The starting design is a 70-residue helical minibinder, and its target is a bacterial peptide-methionine (R)-S-oxide reductase.

Target: MTHQKRRQTLKNIALATGALAVSRFSPALAGLPSPHQEQTSMPPLREDNNPTPPVTLSEAEWKARLTPGQFDVLRNHGTEPAFTGPNWNTKAEGTYHCAGCGLSVFSSQTKYESGTGWPSFYDPIDKSHIGTSTDWKLFYPRTEVHCARCRGHLGHVFKDGPKPTGLRYCLNGTALTFIPAGS

Starting design: QVERTEKLLEFMLSVFEKAGNKEAVKKVRKMIRKFRRKKRETGDMEEEIEKVMKLYSRYDMELDYILDRQ

The binder's third helix makes most of the contacts. Its M61 sits among the target's T79, W118, C170 and L171, and its acidic D60, D64 and D68 pair with the target's K137 and R142. A target loop carrying L138, F139 and Y140 meets both that helix and the first. All structures and binding outcomes here are computational estimates, and none has been measured.

## Round 1: position 53

The starting design is the current lead, and M53 in its third helix rests against the target's Y140. How does M to L at position 53 compare? It probably matches the lead, which stays. L53 touches the same ring, so one greasy side chain seems to stand in for another.

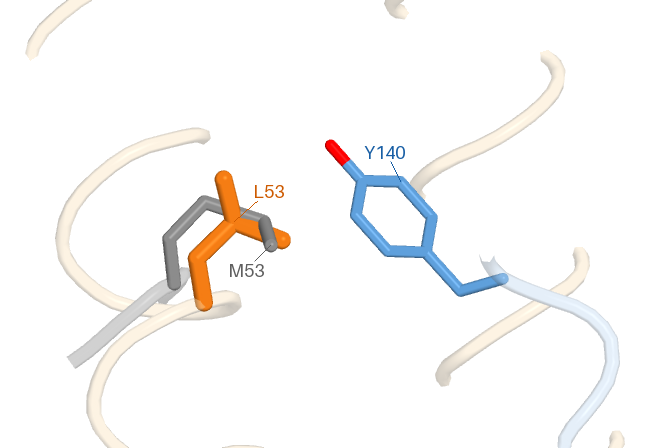
M to L at position 53 beside Y140, with the old side chain gray, the new one orange and the target blue. Only one of the repeated predictions is pictured each time, with dashes for its possible hydrogen bonds; a bond that most other predictions lack is treated as absent in the text.

## Round 2: position 56

The binder's Y56 lies against the target's L138 and Y140. Does Y to R at position 56 make the binder less effective? No, it is predicted to be more effective, and this becomes the current lead. R56 keeps Y140 and lets go of L138. Its long stem and polar tip may suit a loop offering both a ring and backbone oxygens, though no new contact explains the gain.

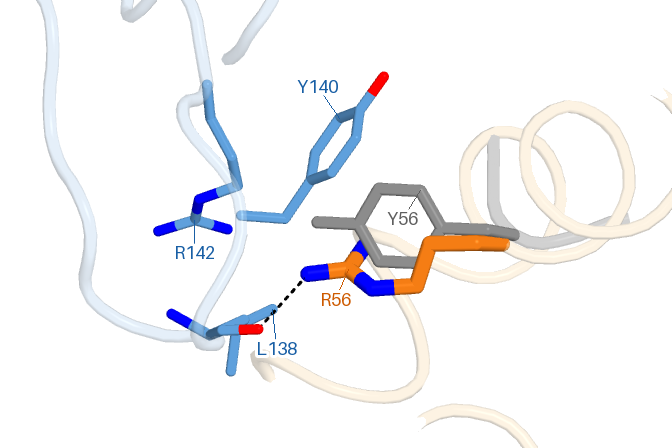
Y to R at position 56, with the target's L138, Y140 and R142.

## Round 3: positions 61 and 62

The binder's M61 nestles among the target's T79, W118, F158 and C170, while E62 only grazes A82 and W118. How would M to I at position 61, with E to I at position 62, change engagement? Predicted engagement weakens greatly. The variant has no reliable placement on the target. Branched isoleucine may fit the pocket poorly, but either edit could be responsible.

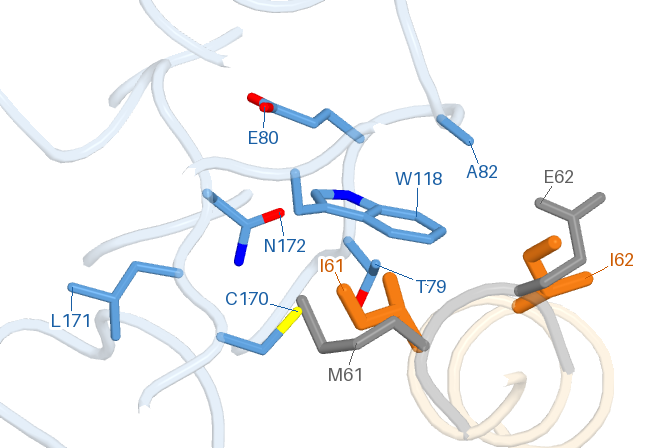
M to I at position 61 and E to I at position 62, laid onto the earlier pose near the target's T79, W118 and C170.

## Round 4: positions 62 and 65

The binder's E62 skims the target's A82 and W118, and Y65 covers T79, E80 and P81. Would E to W at position 62, with Y to K at position 65, bind better or worse? Far worse, by prediction. W62 hardly reaches W118. K65 touches T79 and P81 and hydrogen bonds to the T79 backbone, but loses E80. The flat tyrosine ring may cover this loop better, although the edits cannot be separated.

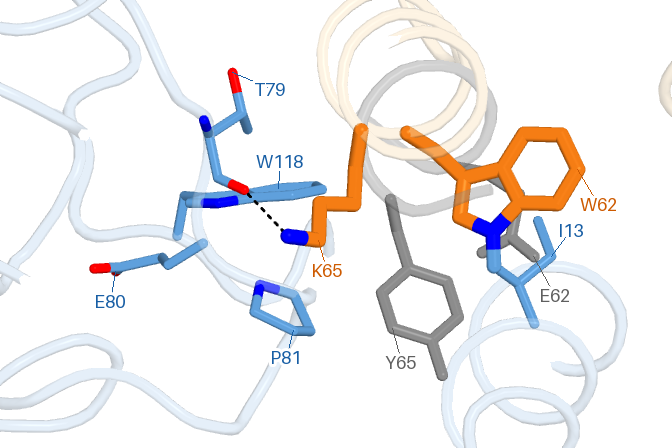
E to W at position 62 and Y to K at position 65 near the target's T79, P81 and W118, with the old binder laid onto the new pose.

## Round 5: position 56

In the current lead, R56 leans on the target's Y140. How does R to F at position 56 measure up? It probably underperforms the lead. F56 touches L138 instead, and the binder's D64 loses its hydrogen bond to the target's T79. Both aromatics have now trailed arginine, suggesting that a ring is not what this spot prefers.

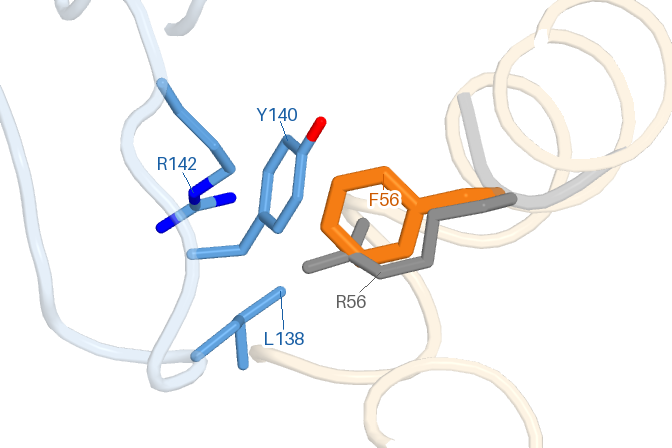
R to F at position 56, with the target's L138, Y140 and R142.

## Round 6: position 56

Take the same R56, against the target's Y140. Does R to Q at position 56 make the binder less effective? Yes, the prediction is less effective. Q56 touches Y140 and even hydrogen bonds to it, while the binder's D64 again loses its bond to the target's T79. Polarity alone seems insufficient, so arginine's reach or charge may matter.

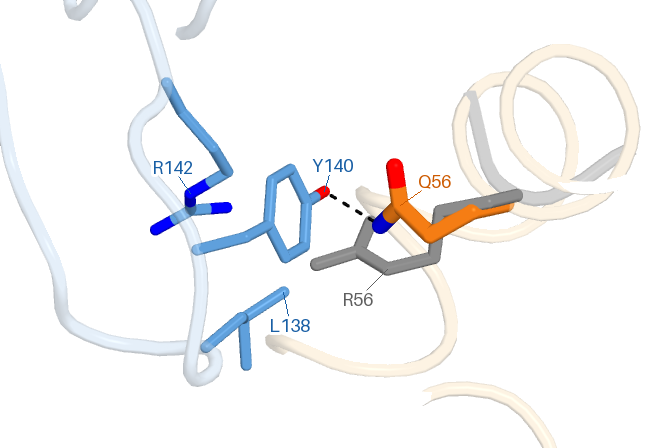
R to Q at position 56, with the target's L138, Y140 and R142.

## Round 7: position 53

The binder's M53 still meets the target's Y140. What would M to H at position 53 do to engagement? Modelled engagement is about unchanged, and the lead stays. H53 holds no lasting contact, so methionine probably contributes little. The bond from the binder's D64 to the target's T79 disappears here too, making it a poor explanation for the previous two results.

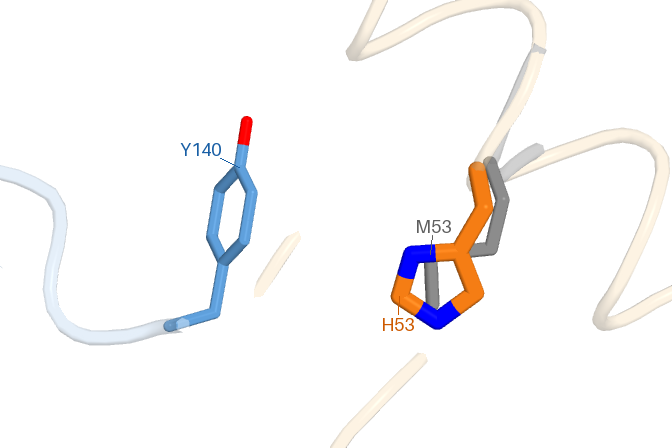
M to H at position 53, beside the target's Y140.

## Round 8: positions 61 and 63

The binder's M61 occupies its pocket at the target's T79, W118, F158 and C170, and L63 touches L138. Is M to I at position 61, with L to V at position 63, better or worse? It is expected to bind far worse. I61 meets W118, H156 and F158 but loses T79 and C170, while V63 keeps L138. Both variants carrying I61 fare badly, which casts suspicion on it without isolating it.

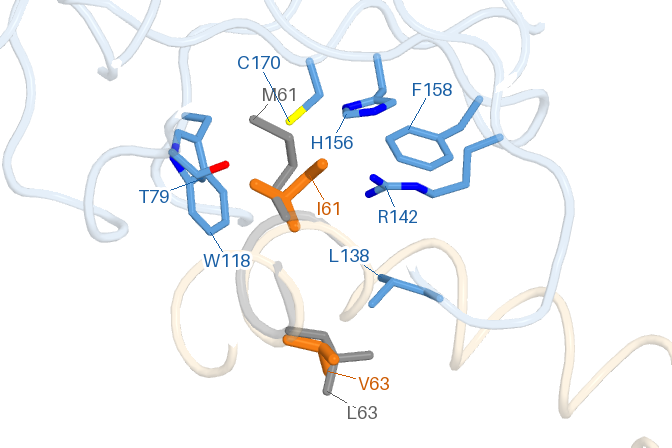
M to I at position 61 and L to V at position 63, with the target's W118, L138, H156 and F158.

## Round 9: position 53

Consider again the binder's M53, against the target's Y140. How does M to I at position 53 compare? It probably outperforms the current lead, and replaces it. I53 touches the same ring, but the first helix gains contacts: the binder's T5 and Q1 backbone hydrogen bond to Y140, and R4 meets the target's F139. This outweighs, it seems, lost bonds from the binder's S57 and D64. Since leucine and histidine bring no gain, isoleucine's particular shape may help seat the loop.

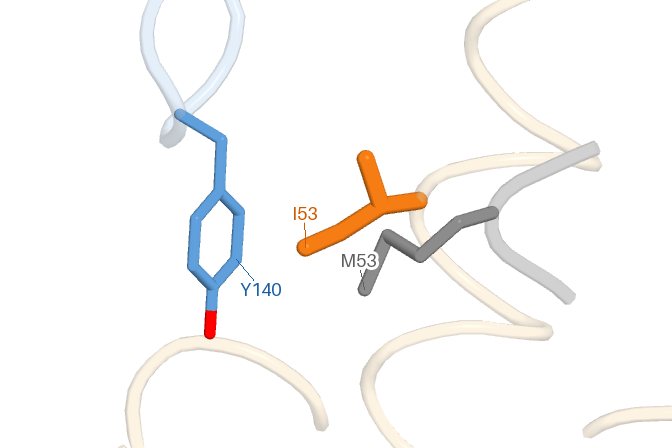
M to I at position 53, beside the target's Y140.

## Round 10: position 56

In this lead, the binder's R56 hydrogen bonds to the backbone of the target's L138, Y140 and P141, and lies against L138, Y140 and R142. Does R to A at position 56 make the binder less effective? Yes, much less, as computed. A56 retains only Y140, and the binder's Q1, R4 and T5 lose contacts with that residue, although D60 gains one. Arginine probably holds the loop where the first helix can reach it.

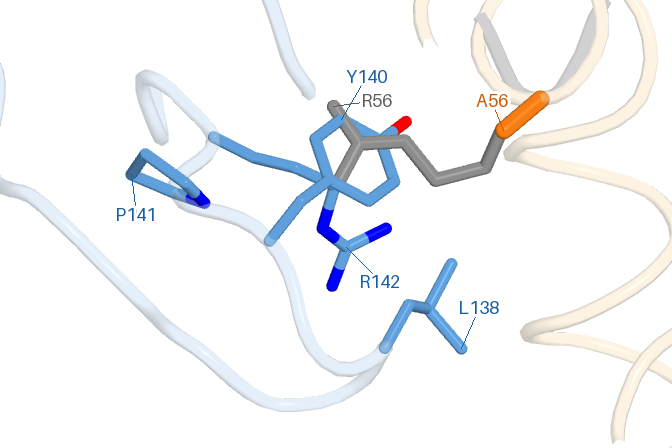
R to A at position 56, with the target's L138, Y140, P141 and R142.

## Round 11: position 49

The binder's I49, in the third helix, just brushes the target's Y140. How would I to L at position 49 change engagement? It is predicted to weaken it. L49 makes no lasting contact, and the binder's Q1, K7 and R56 each lose a contact with the target loop. A residue at the rim may matter by supporting its neighbours.

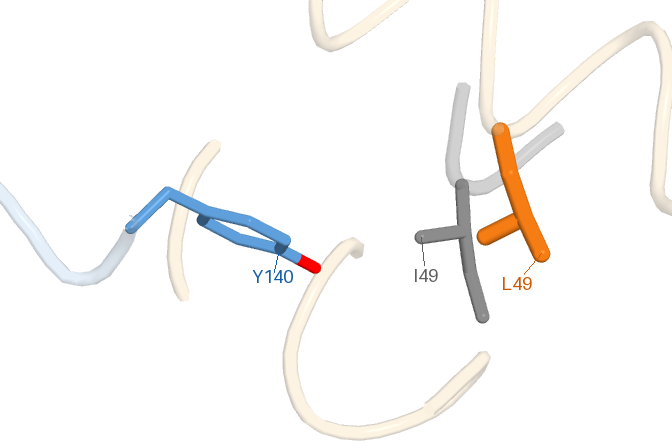
I to L at position 49, near the target's Y140.

## Round 12: positions 7 and 63

The binder's K7 rests on the target's F139, and L63 on L138. Would K to Q at position 7, with L to E at position 63, bind better or worse? The prediction is far worse. No dependable binding arrangement emerges. Putting a charge against greasy L138 is a plausible cause, but neither edit is tried alone.

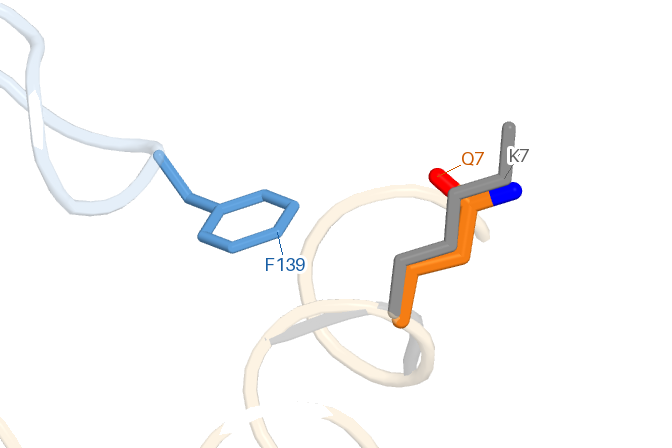
K to Q at position 7 near the target's F139, with the variant laid onto the earlier pose.

## Round 13: positions 4 and 49

The binder's R4 lies across the target's F139 and Y140, and I49 grazes Y140. How do R to D at position 4 and I to V at position 49 compare with the current lead? Together they probably underperform it. D4 scarcely reaches F139, V49 has no stable contact, and the binder's Q1 and R56 lose some of their hold on the loop. Both side chains are shorter, and either could loosen the fit.

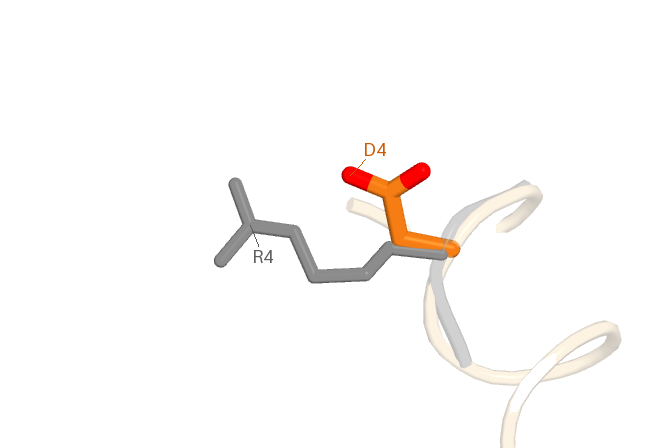
R to D at position 4, with the old binder laid onto the new pose and no target residue close enough to draw.

## Round 14: position 61

Here the binder's M61 contacts the target's T79, W118, C170 and L171. Does M to F at position 61 make the binder less effective? Yes, according to the prediction. F61 keeps those neighbours and adds G155, H156 and F158, while the binder's K7 leaves the target's F139. More contact need not mean a better fit, and this pocket may prefer a flexible, unbranched chain.

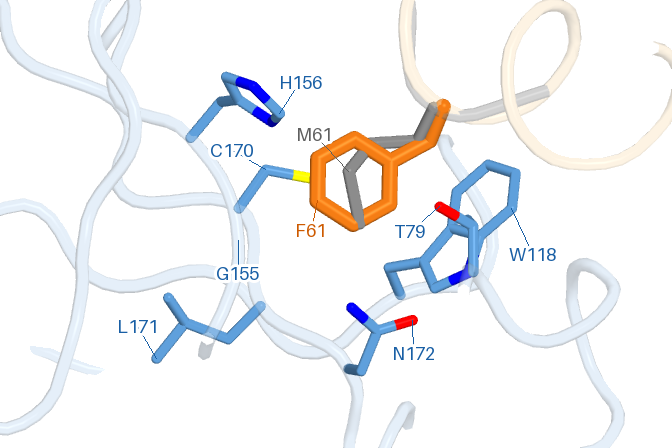
M to F at position 61, among the target's T79, W118, H156, C170 and L171.

## Round 15: positions 57 and 60

The binder's S57 touches the target's F158 and bonds through its backbone to R168, while D60 touches F158 and forms a salt bridge with R142. How would S to A at position 57, with D to S at position 60, change engagement? Predicted engagement strengthens greatly, and both edits enter the current lead. A57 keeps its contacts, S60 keeps F158 but gives up the salt bridge, and the binder's L67 now meets the target's K137. Alanine favors helices, and removing a charge beside F158 may make burial easier, but neither edit can claim the gain alone.

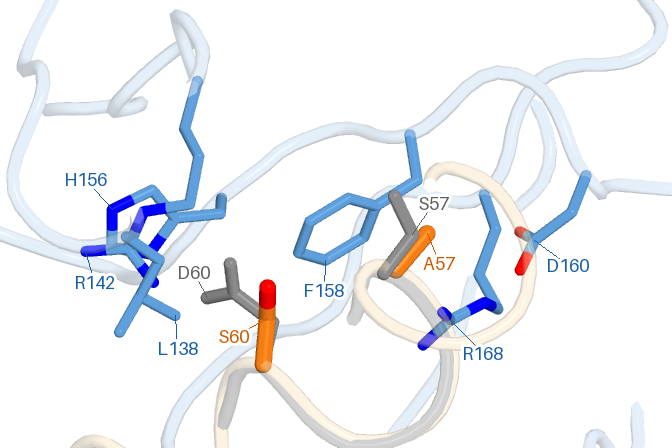
S to A at position 57 and D to S at position 60, with the target's R142, F158 and R168.

## Round 16: position 8

The binder's L8, in the first helix, presses on the target's F139 and Y140. Would L to R at position 8 bind better or worse? Worse, the model suggests. R8 keeps only Y140, the binder's R4 leaves both rings, and Q1 loses its hydrogen bond. A compact nonpolar residue probably suits this aromatic pair better.

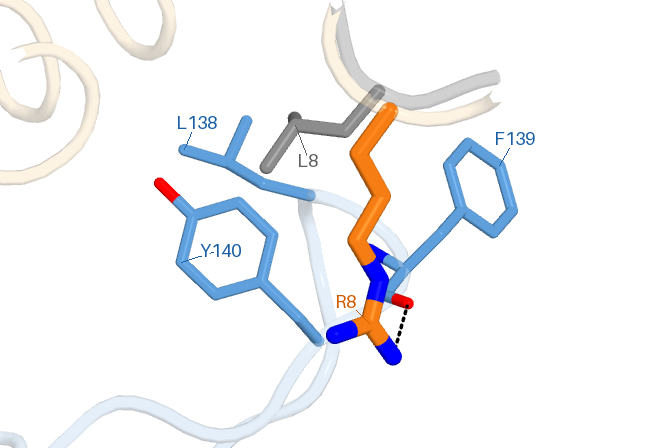
L to R at position 8, with the target's L138, F139 and Y140.

## Round 17: position 4

The binder's R4 spans the target's F139 and Y140. How does R to E at position 4 compare? It probably falls short of the current lead. E4 makes only glancing contact with Y140, and the binder's Q1 loses its bond there. Arginine's positive tip can lie favorably on aromatic rings, which an acid does poorly. That would also fit the earlier variant carrying D4.

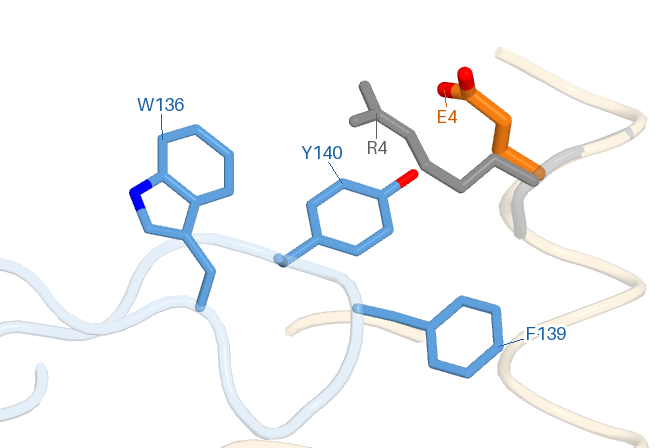
R to E at position 4, with the target's W136, F139 and Y140.

## Round 18: positions 5 and 61

The binder's T5 hydrogen bonds to the target's Y140, and M61 sits among T79, W118, C170 and L171. Do T to V at position 5 and M to F at position 61 make the binder less effective? Yes, they are predicted to make it far less effective. V5 touches Y140 but cannot replace the hydrogen bond, F61 again spreads toward H156, and the binder's Q1, L8 and R56 lose loop contacts. F61 alone set back an earlier lead, and losing the threonine hydroxyl may add to that cost.

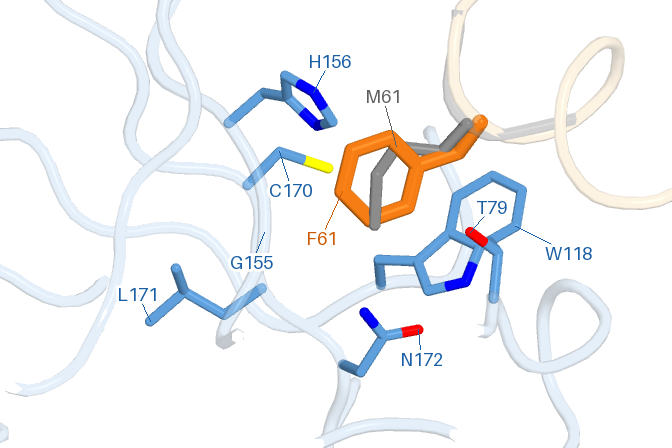
M to F at position 61, among the target's T79, W118, H156, C170 and L171.

## What this target wants

The best design overall comes from round 15 and is predicted to bind far better than the start. It carries Y to R at position 56, M to I at position 53, S to A at position 57 and D to S at position 60.

Final design: QVERTEKLLEFMLSVFEKAGNKEAVKKVRKMIRKFRRKKRETGDMEEEIEKVIKLRARYSMELDYILDRQ

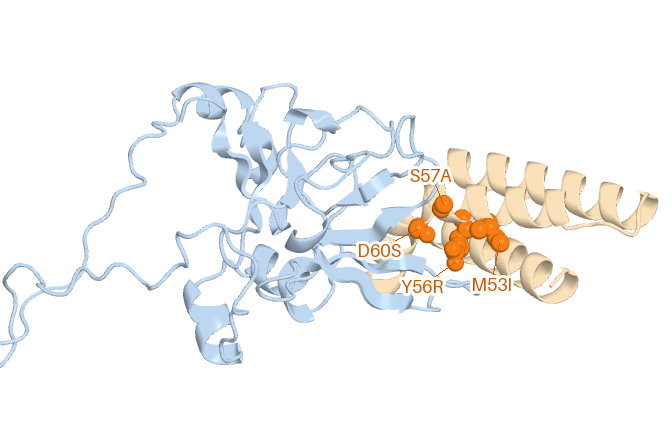
The whole final complex, with the target pale blue, the binder pale orange and the side chains that differ from the start as orange spheres.

The predictions favor gripping the target's L138 to P141 loop with both helices. From the third, they favor R56 bonding to the loop backbone, with isoleucine at 53 and 49 near Y140. From the first, they favor R4 and nonpolar L8 on the two rings, in a design where T5 hydrogen bonds to Y140.

Elsewhere they favor flexible M61 in the pocket beside the target's W118, and the small, uncharged pair A57 and S60 against its F158. The best design also keeps L63 on the target's L138, Y65 over its T79 to P81 loop, and D64 and D68 facing its positive charges, though none of these is tested alone.

The predictions argue against aromatic or shorter residues at binder position 56, an acid at 4, arginine at 8, leucine at 49, and phenylalanine or probably isoleucine at 61. On this target, they reward a close fit more consistently than an added contact or a preserved salt bridge.